The target was the lipoyl-binding domain-containing protein from Anaerolineales.

Target sequence: MIWLNGRTHQYERVLPRGGGAASLDVSLSATIPAVVADILVNVGDQVQDGDKLILLESMKMVIPIQAPYSGTVSAINCQKGESVQAGTPLIELDET

Starting minibinder sequence: SARERRLRAVYENIIRQLQSIKDMLEKAIKETGDEDAKRMYKAFKEQVEGFMRGYMAALAALAQ

Computed backbone of the complex, before any changes:
Amino acid sequence: MIWLNGRTHQYERVLPRGGGAASLDVSLSATIPAVVADILVNVGDQVQDGDKLILLESMKMVIPIQAPYSGTVSAINCQKGESVQAGTPLIELDET
Amino acid sequence: SARERRLRAVYENIIRQLQSIKDMLEKAIKETGDEDAKRMYKAFKEQVEGFMRGYMAALAALAQ
Repeated sequence: MIWLNGRTHQYERVLPRGGGAASLDVSLSATIPAVVADILVNVGDQVQDGDKLILLESMKMVIPIQAPYSGTVSAINCQKGESVQAGTPLIELDET
Repeated sequence: SARERRLRAVYENIIRQLQSIKDMLEKAIKETGDEDAKRMYKAFKEQVEGFMRGYMAALAALAQ
């Protein structure tokens, strides 16, 4: 990655990144820096809007990553115990 | 479009999660007697608020 002024660094945590593998339509990313505390679903599972998919832990808080719509889990891009940054893709969901 | 609707749902979901984190931090700040912990929670709350503003701007841009 070519380094630009530090301004690019400052905003990377705030906005979702359309990384090479991630589509804005399908990728659920970490909202804050955290450790993956648990993964509650498997690839192929059908989930409903609001279902908890992954639990993150940061600063003694447990933060659920919840499905933003009903769908099928198409990929899981993280592992329990992994440290993730804001914007790291965690799980992909195909709307059904 | 369905793609736009899904993208709005993703951003709204993220903003709701950040609001929940902010609420937990506000409670922790009020309840802790540890000044070092309070300072860390306040700093993190400011970061969360910045993240929220960024995602809200992105959501507004989708309306364009």

Every structure and outcome here came from prediction, and none from measurement.

The first mutant, I21P, ranked worse than the starting binder, our initial template. In the binder's first helix, I21 had rested against the target's I32 and I63. With proline there, the model could not place the binder reliably. Proline lacks the backbone NH that a helix uses for hydrogen bonding, so it probably disturbed the helix as well as removing a hydrophobic contact.

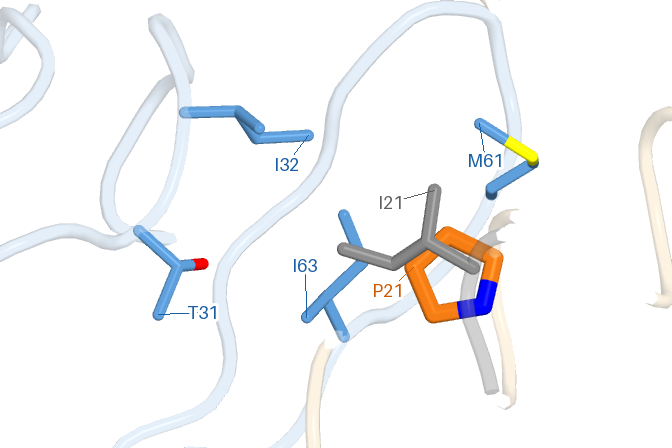
I21P near target I32 and I63, with the old side chain in gray, the new one in orange and target residues in blue. Each close-up shows one of several predicted models, with close polar atoms joined by dashes; the discussion ignores those that don't recur across predictions.

R6Y, near the start of the same helix, was disfavored by the calculation. The arginine had lain against target Y69 and E95, forming a salt bridge with the glutamate. Tyrosine is neutral, bulky and less flexible, which may have suited this acidic spot poorly, although the mutant's placement was too uncertain to tell.

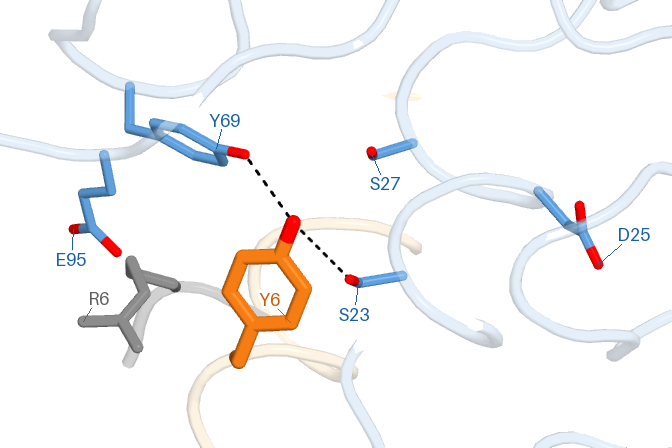
R6Y beside target Y69 and E95.

G54L, in the binder's second helix, ranked about level with the template, which we kept. Neither glycine nor leucine made a lasting contact with the target, so the added hydrophobic surface apparently had nothing to cover.

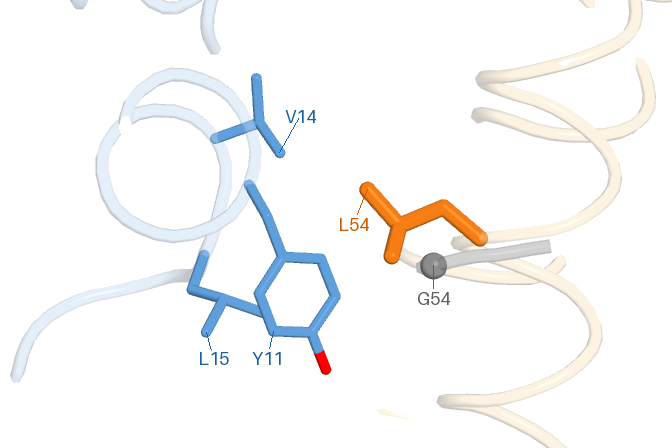
G54L with target Y11, V14 and L15.

G54A also left the ranking essentially unchanged. Alanine usually suits a helix better than glycine does, but it too found no steady partner on the target.

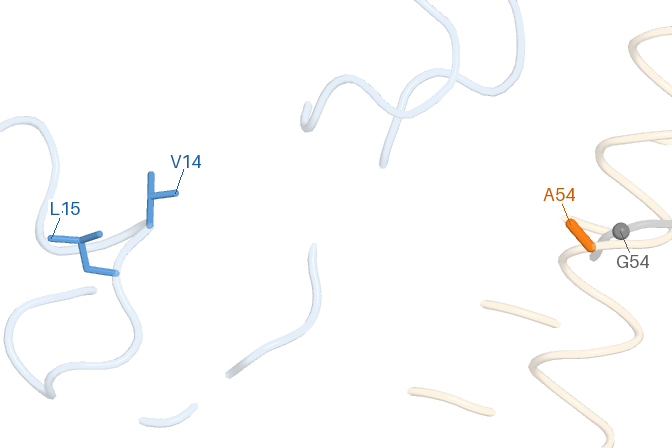
G54A with target V14 and L15.

Q17L was expected to reduce affinity. From the middle of the first helix, Q17 had touched target T31 and I65, whereas the leucine mutant had no dependable binding position. Leucine cannot make side-chain hydrogen bonds, so this site may have needed the polar amide.

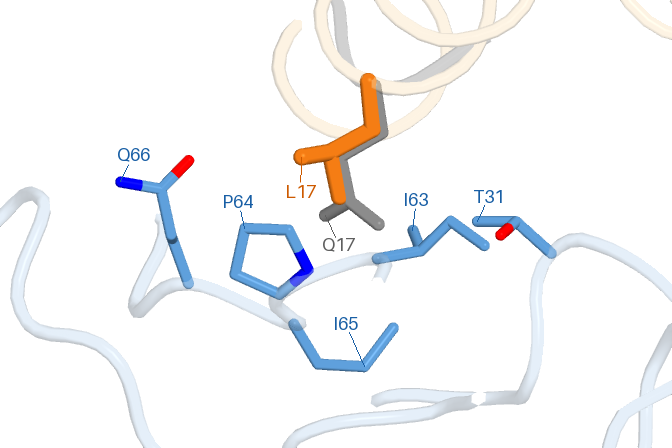
Q17L laid onto the template's pose, with target T31, I63, P64 and I65.

F44M, in the second helix, was far more likely to bind, by the model, and became the template. Phenylalanine had contacted target I32, M59 and M61, while methionine kept I32 and M59. Those contacts alone did not explain so large a gain. Perhaps a slender, flexible chain fitted this hydrophobic patch more easily than a rigid ring.

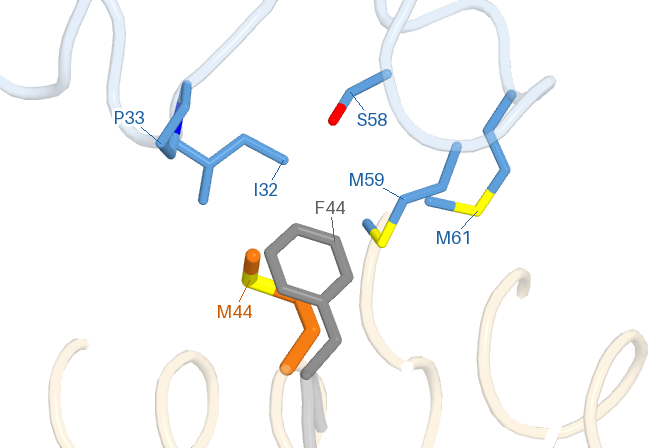
F44M among target I32, M59 and M61.

On that template, L7F together with L25R ranked far worse. The two leucines, toward opposite ends of the first helix, had both made hydrophobic contacts: L7 with target L24, and L25 with target M59 and M61. The mutant could not be positioned with confidence. A charge beside the methionines was a plausible cause, but the larger ring at position 7 could also have contributed.

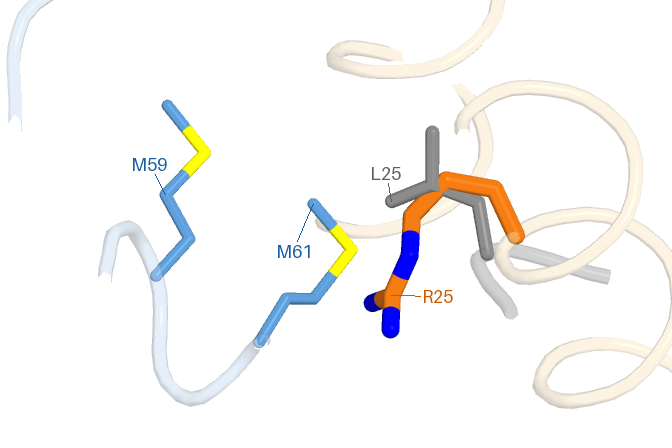
L25R beside target M59 and M61.

R6K was neither favored nor disfavored, and the template kept its arginine. Lysine still lay against target Y69 and E95 and also reached V26, but lacked the salt bridge. Set beside the tyrosine result, this suggested that a long, flexible, positive side chain mattered more than that particular bridge.

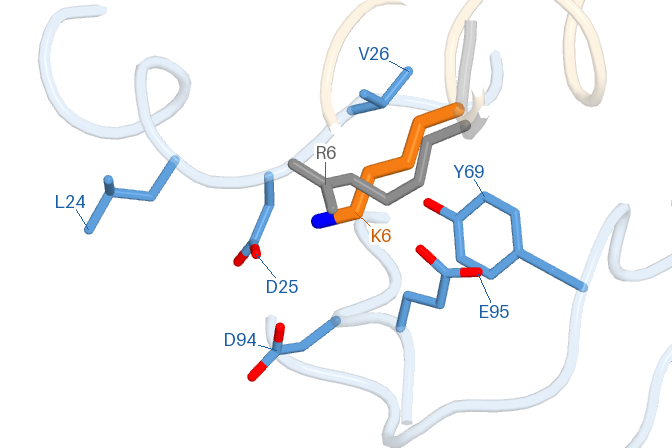
R6K with target V26, Y69 and E95.

I14N was expected to enhance affinity, and it joined F44M in the template. In the first helix, isoleucine had only grazed target T31, whereas asparagine settled against it. A small polar amide may have been a better neighbor for the threonine's hydroxyl, though no hydrogen bond appeared. The gain came even though binder R6 lost its salt bridge to target E95 and binder V10 lost touch with target P68.

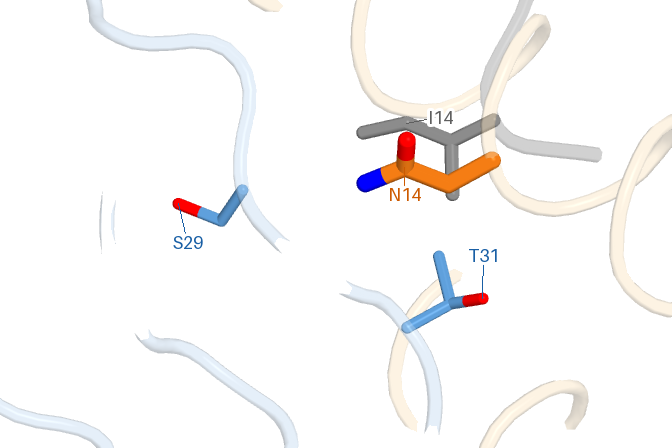
I14N near target S29 and T31.

The calculation strongly disfavored Q17W combined with F51V. In the template, binder Q17 had hydrogen-bonded to target T31 and the backbone of P64 while touching I63. On the second helix, F51 had covered target T31, I32 and A86. No reliable complex emerged for the mutant. Tryptophan probably could not reproduce the amide's bonds, and valine offered less hydrophobic reach, but the two effects could not be separated.

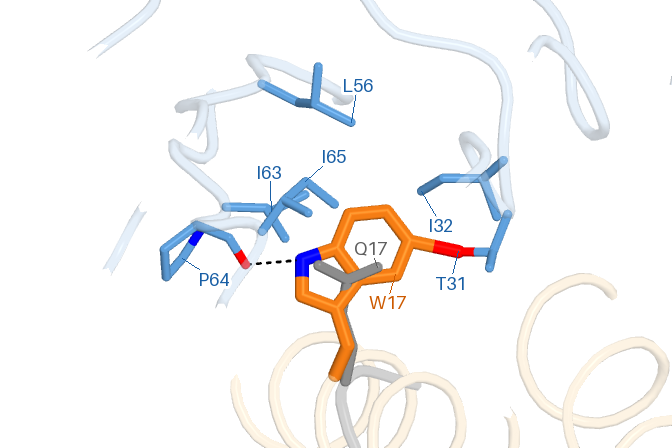
Q17W among target T31, I63 and P64.

Q47F with F51Q ranked better, and both changes entered the template. On the second helix, Q47 had made no steady contact, but F47 lay against target I32, P33 and A86. One turn along, position 51 gave up its packing against target T31, I32 and A86 for a hydrogen bond to the T31 backbone. In effect, the ring and the amide traded places. The pair seemed to preserve hydrophobic cover while adding a polar contact, though neither change could take the credit alone.

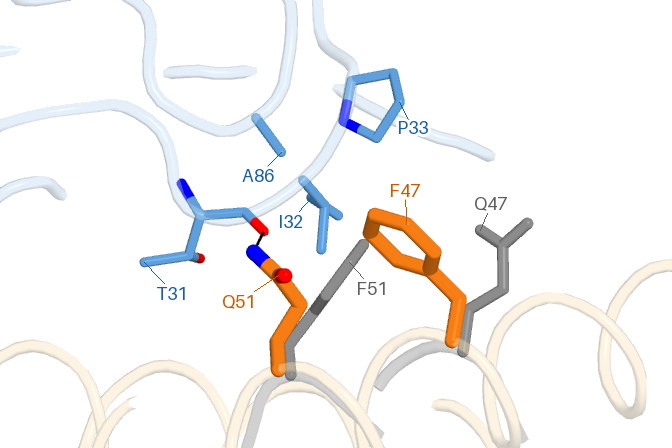
Q47F and F51Q with target T31, I32, P33 and A86.

By the model, a mutant carrying N13S and F47V was less likely to bind. Binder N13, in the first helix, had hydrogen-bonded to the backbone of target Q66 and rested on P68, and serine merely brushed them. Valine lost the ring's hold on target I32, P33 and A86. Both replacements were probably too short, and a new contact between binder A9 and target P68 did not compensate.

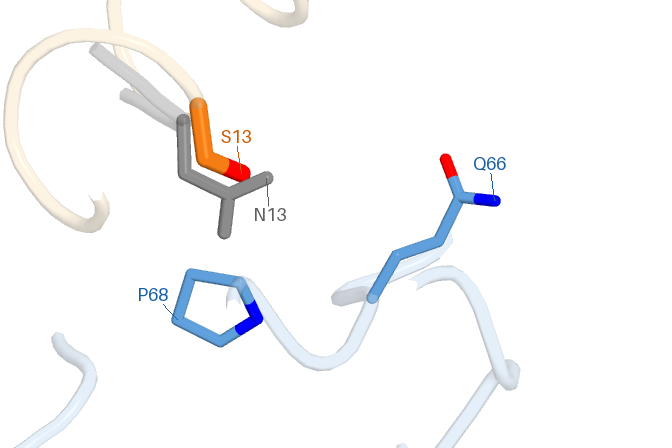
N13S beside target Q66 and P68.

I21D plus Y41W was expected to reduce affinity sharply. Aspartate still touched target I63 but lost I32, and on the second helix tryptophan only skimmed target M59, where tyrosine had packed. Binder Q17 also lost its hydrogen bonds, although binder A9 and M44 gained contacts with target Y69 and P33, respectively. Burying a charge among isoleucines is costly and may have unsettled the interface, but Y41W could have shared the blame.

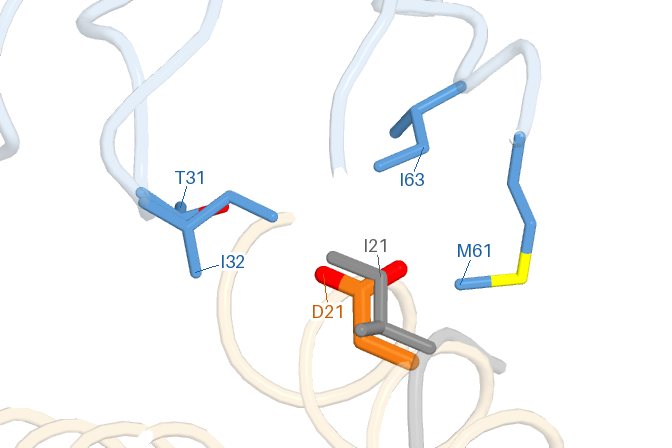
I21D near target T31, I32 and I63.

L18N and M24L, both in the first helix, together ranked worse. Position 18 exchanged packing against target T31 for a hydrogen bond to it, position 24 stayed on target M61, and binder Q51 gained packing against T31. These contacts did not account for the decline. Possibly the new bond failed to repay the cost of stripping water from asparagine, or branched leucine fitted M61 less well.

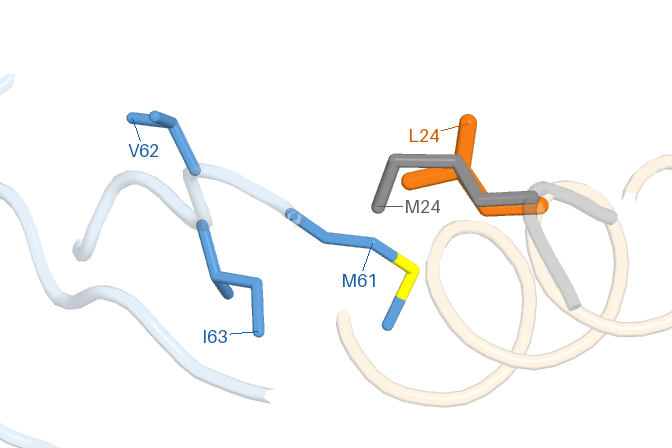
M24L beside target M61, V62 and I63.

R3K, at the start of the first helix, made little difference to the ranking and was not kept. The salt bridge to target D25 became a simple contact, and binder L25 lost touch with target M59. As at position 6, an outlying salt bridge appeared dispensable when the positive charge remained.

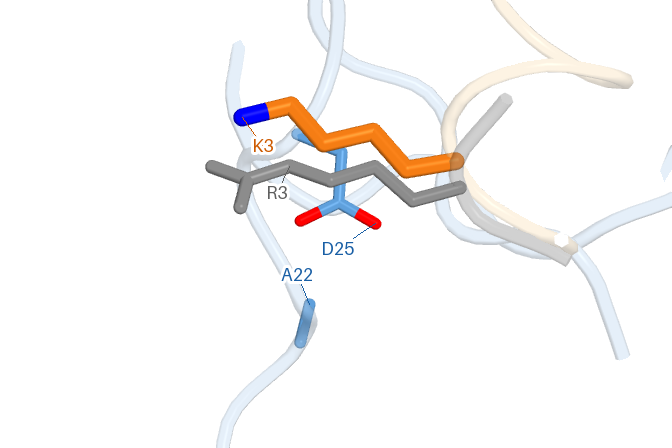
R3K with target A22 and D25.

Q17Y paired with M44F was heavily disfavored by the calculation. Tyrosine leaned on target I65 and lost glutamine's contact with I63 and its hydrogen bonds to T31 and P64. The restored F44 touched target I32 and M59, as methionine had. Elsewhere, binder Y55 reached target T31, and binder L25 left target M59. Earlier single changes had favored both Q17 and M44, so each replacement may have hurt.

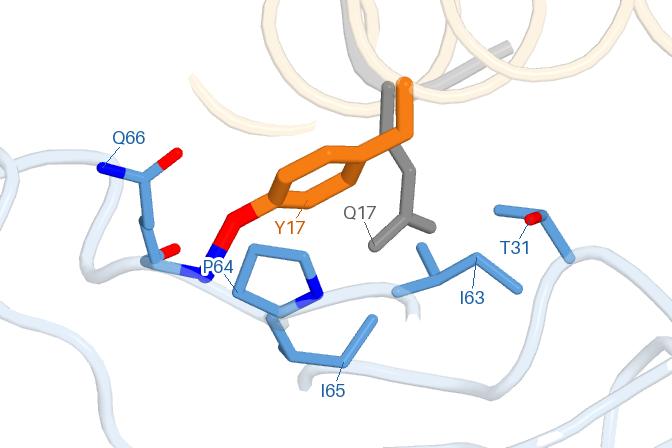
Q17Y among target T31, I63, P64 and I65.

With L7I, the binder was about as likely to bind as before, by the model, and the template stayed. In this background neither side chain held a steady target contact, which probably explained the tolerance.

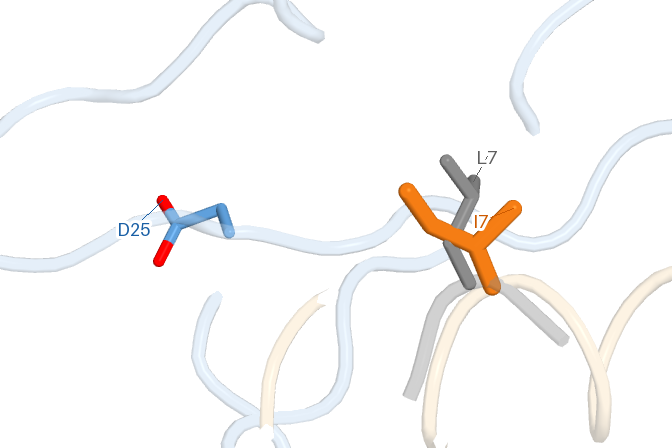
L7I with target D25.

The best design overall carried I14N, F44M, Q47F and F51Q. It ranked far better than the start, and its interface was predicted with confidence.

Final sequence: SARERRLRAVYENNIRQLQSIKDMLEKAIKETGDEDAKRMYKAMKEFVEGQMRGYMAALAALAQ

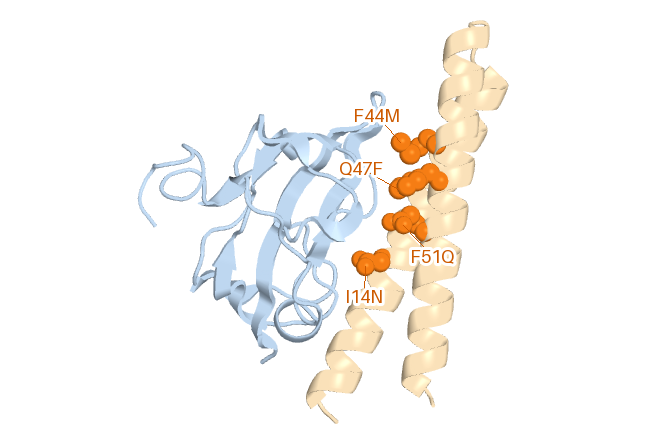
The whole final complex, with the target in pale blue, the binder in pale orange and the side chains that differ from the start as orange spheres.

So what did the predictions favor against this target? They favored hydrophobic cover for the patch formed by target I32, P33, M59, M61 and I63. On the binder, that meant isoleucine at 21, flexible methionine rather than phenylalanine at 44, and an aromatic ring at 47, paired with glutamine at 51. Binder M24, L25, M40 and Y41 surrounded the target's methionines, although none was tested alone.

Beside that patch, the predictions favored amides. Binder Q17 bonded to target T31 and the P64 backbone, N13 and Q51 bonded to the backbone of target Q66 and T31, respectively, and N14 rested against T31. This preference had limits, since binder position 18 remained leucine. Toward target D25 and E95, either arginine or lysine served at binder positions 3 and 6, while the changes tried at 54 offered nothing.

The single changes to avoid were proline at 21, leucine at 17 and tyrosine at 6. With less certainty, because they came in pairs, the predictions also argued against charges at 21 or 25, aromatic rings at 17, and shorter side chains at 13 and 47.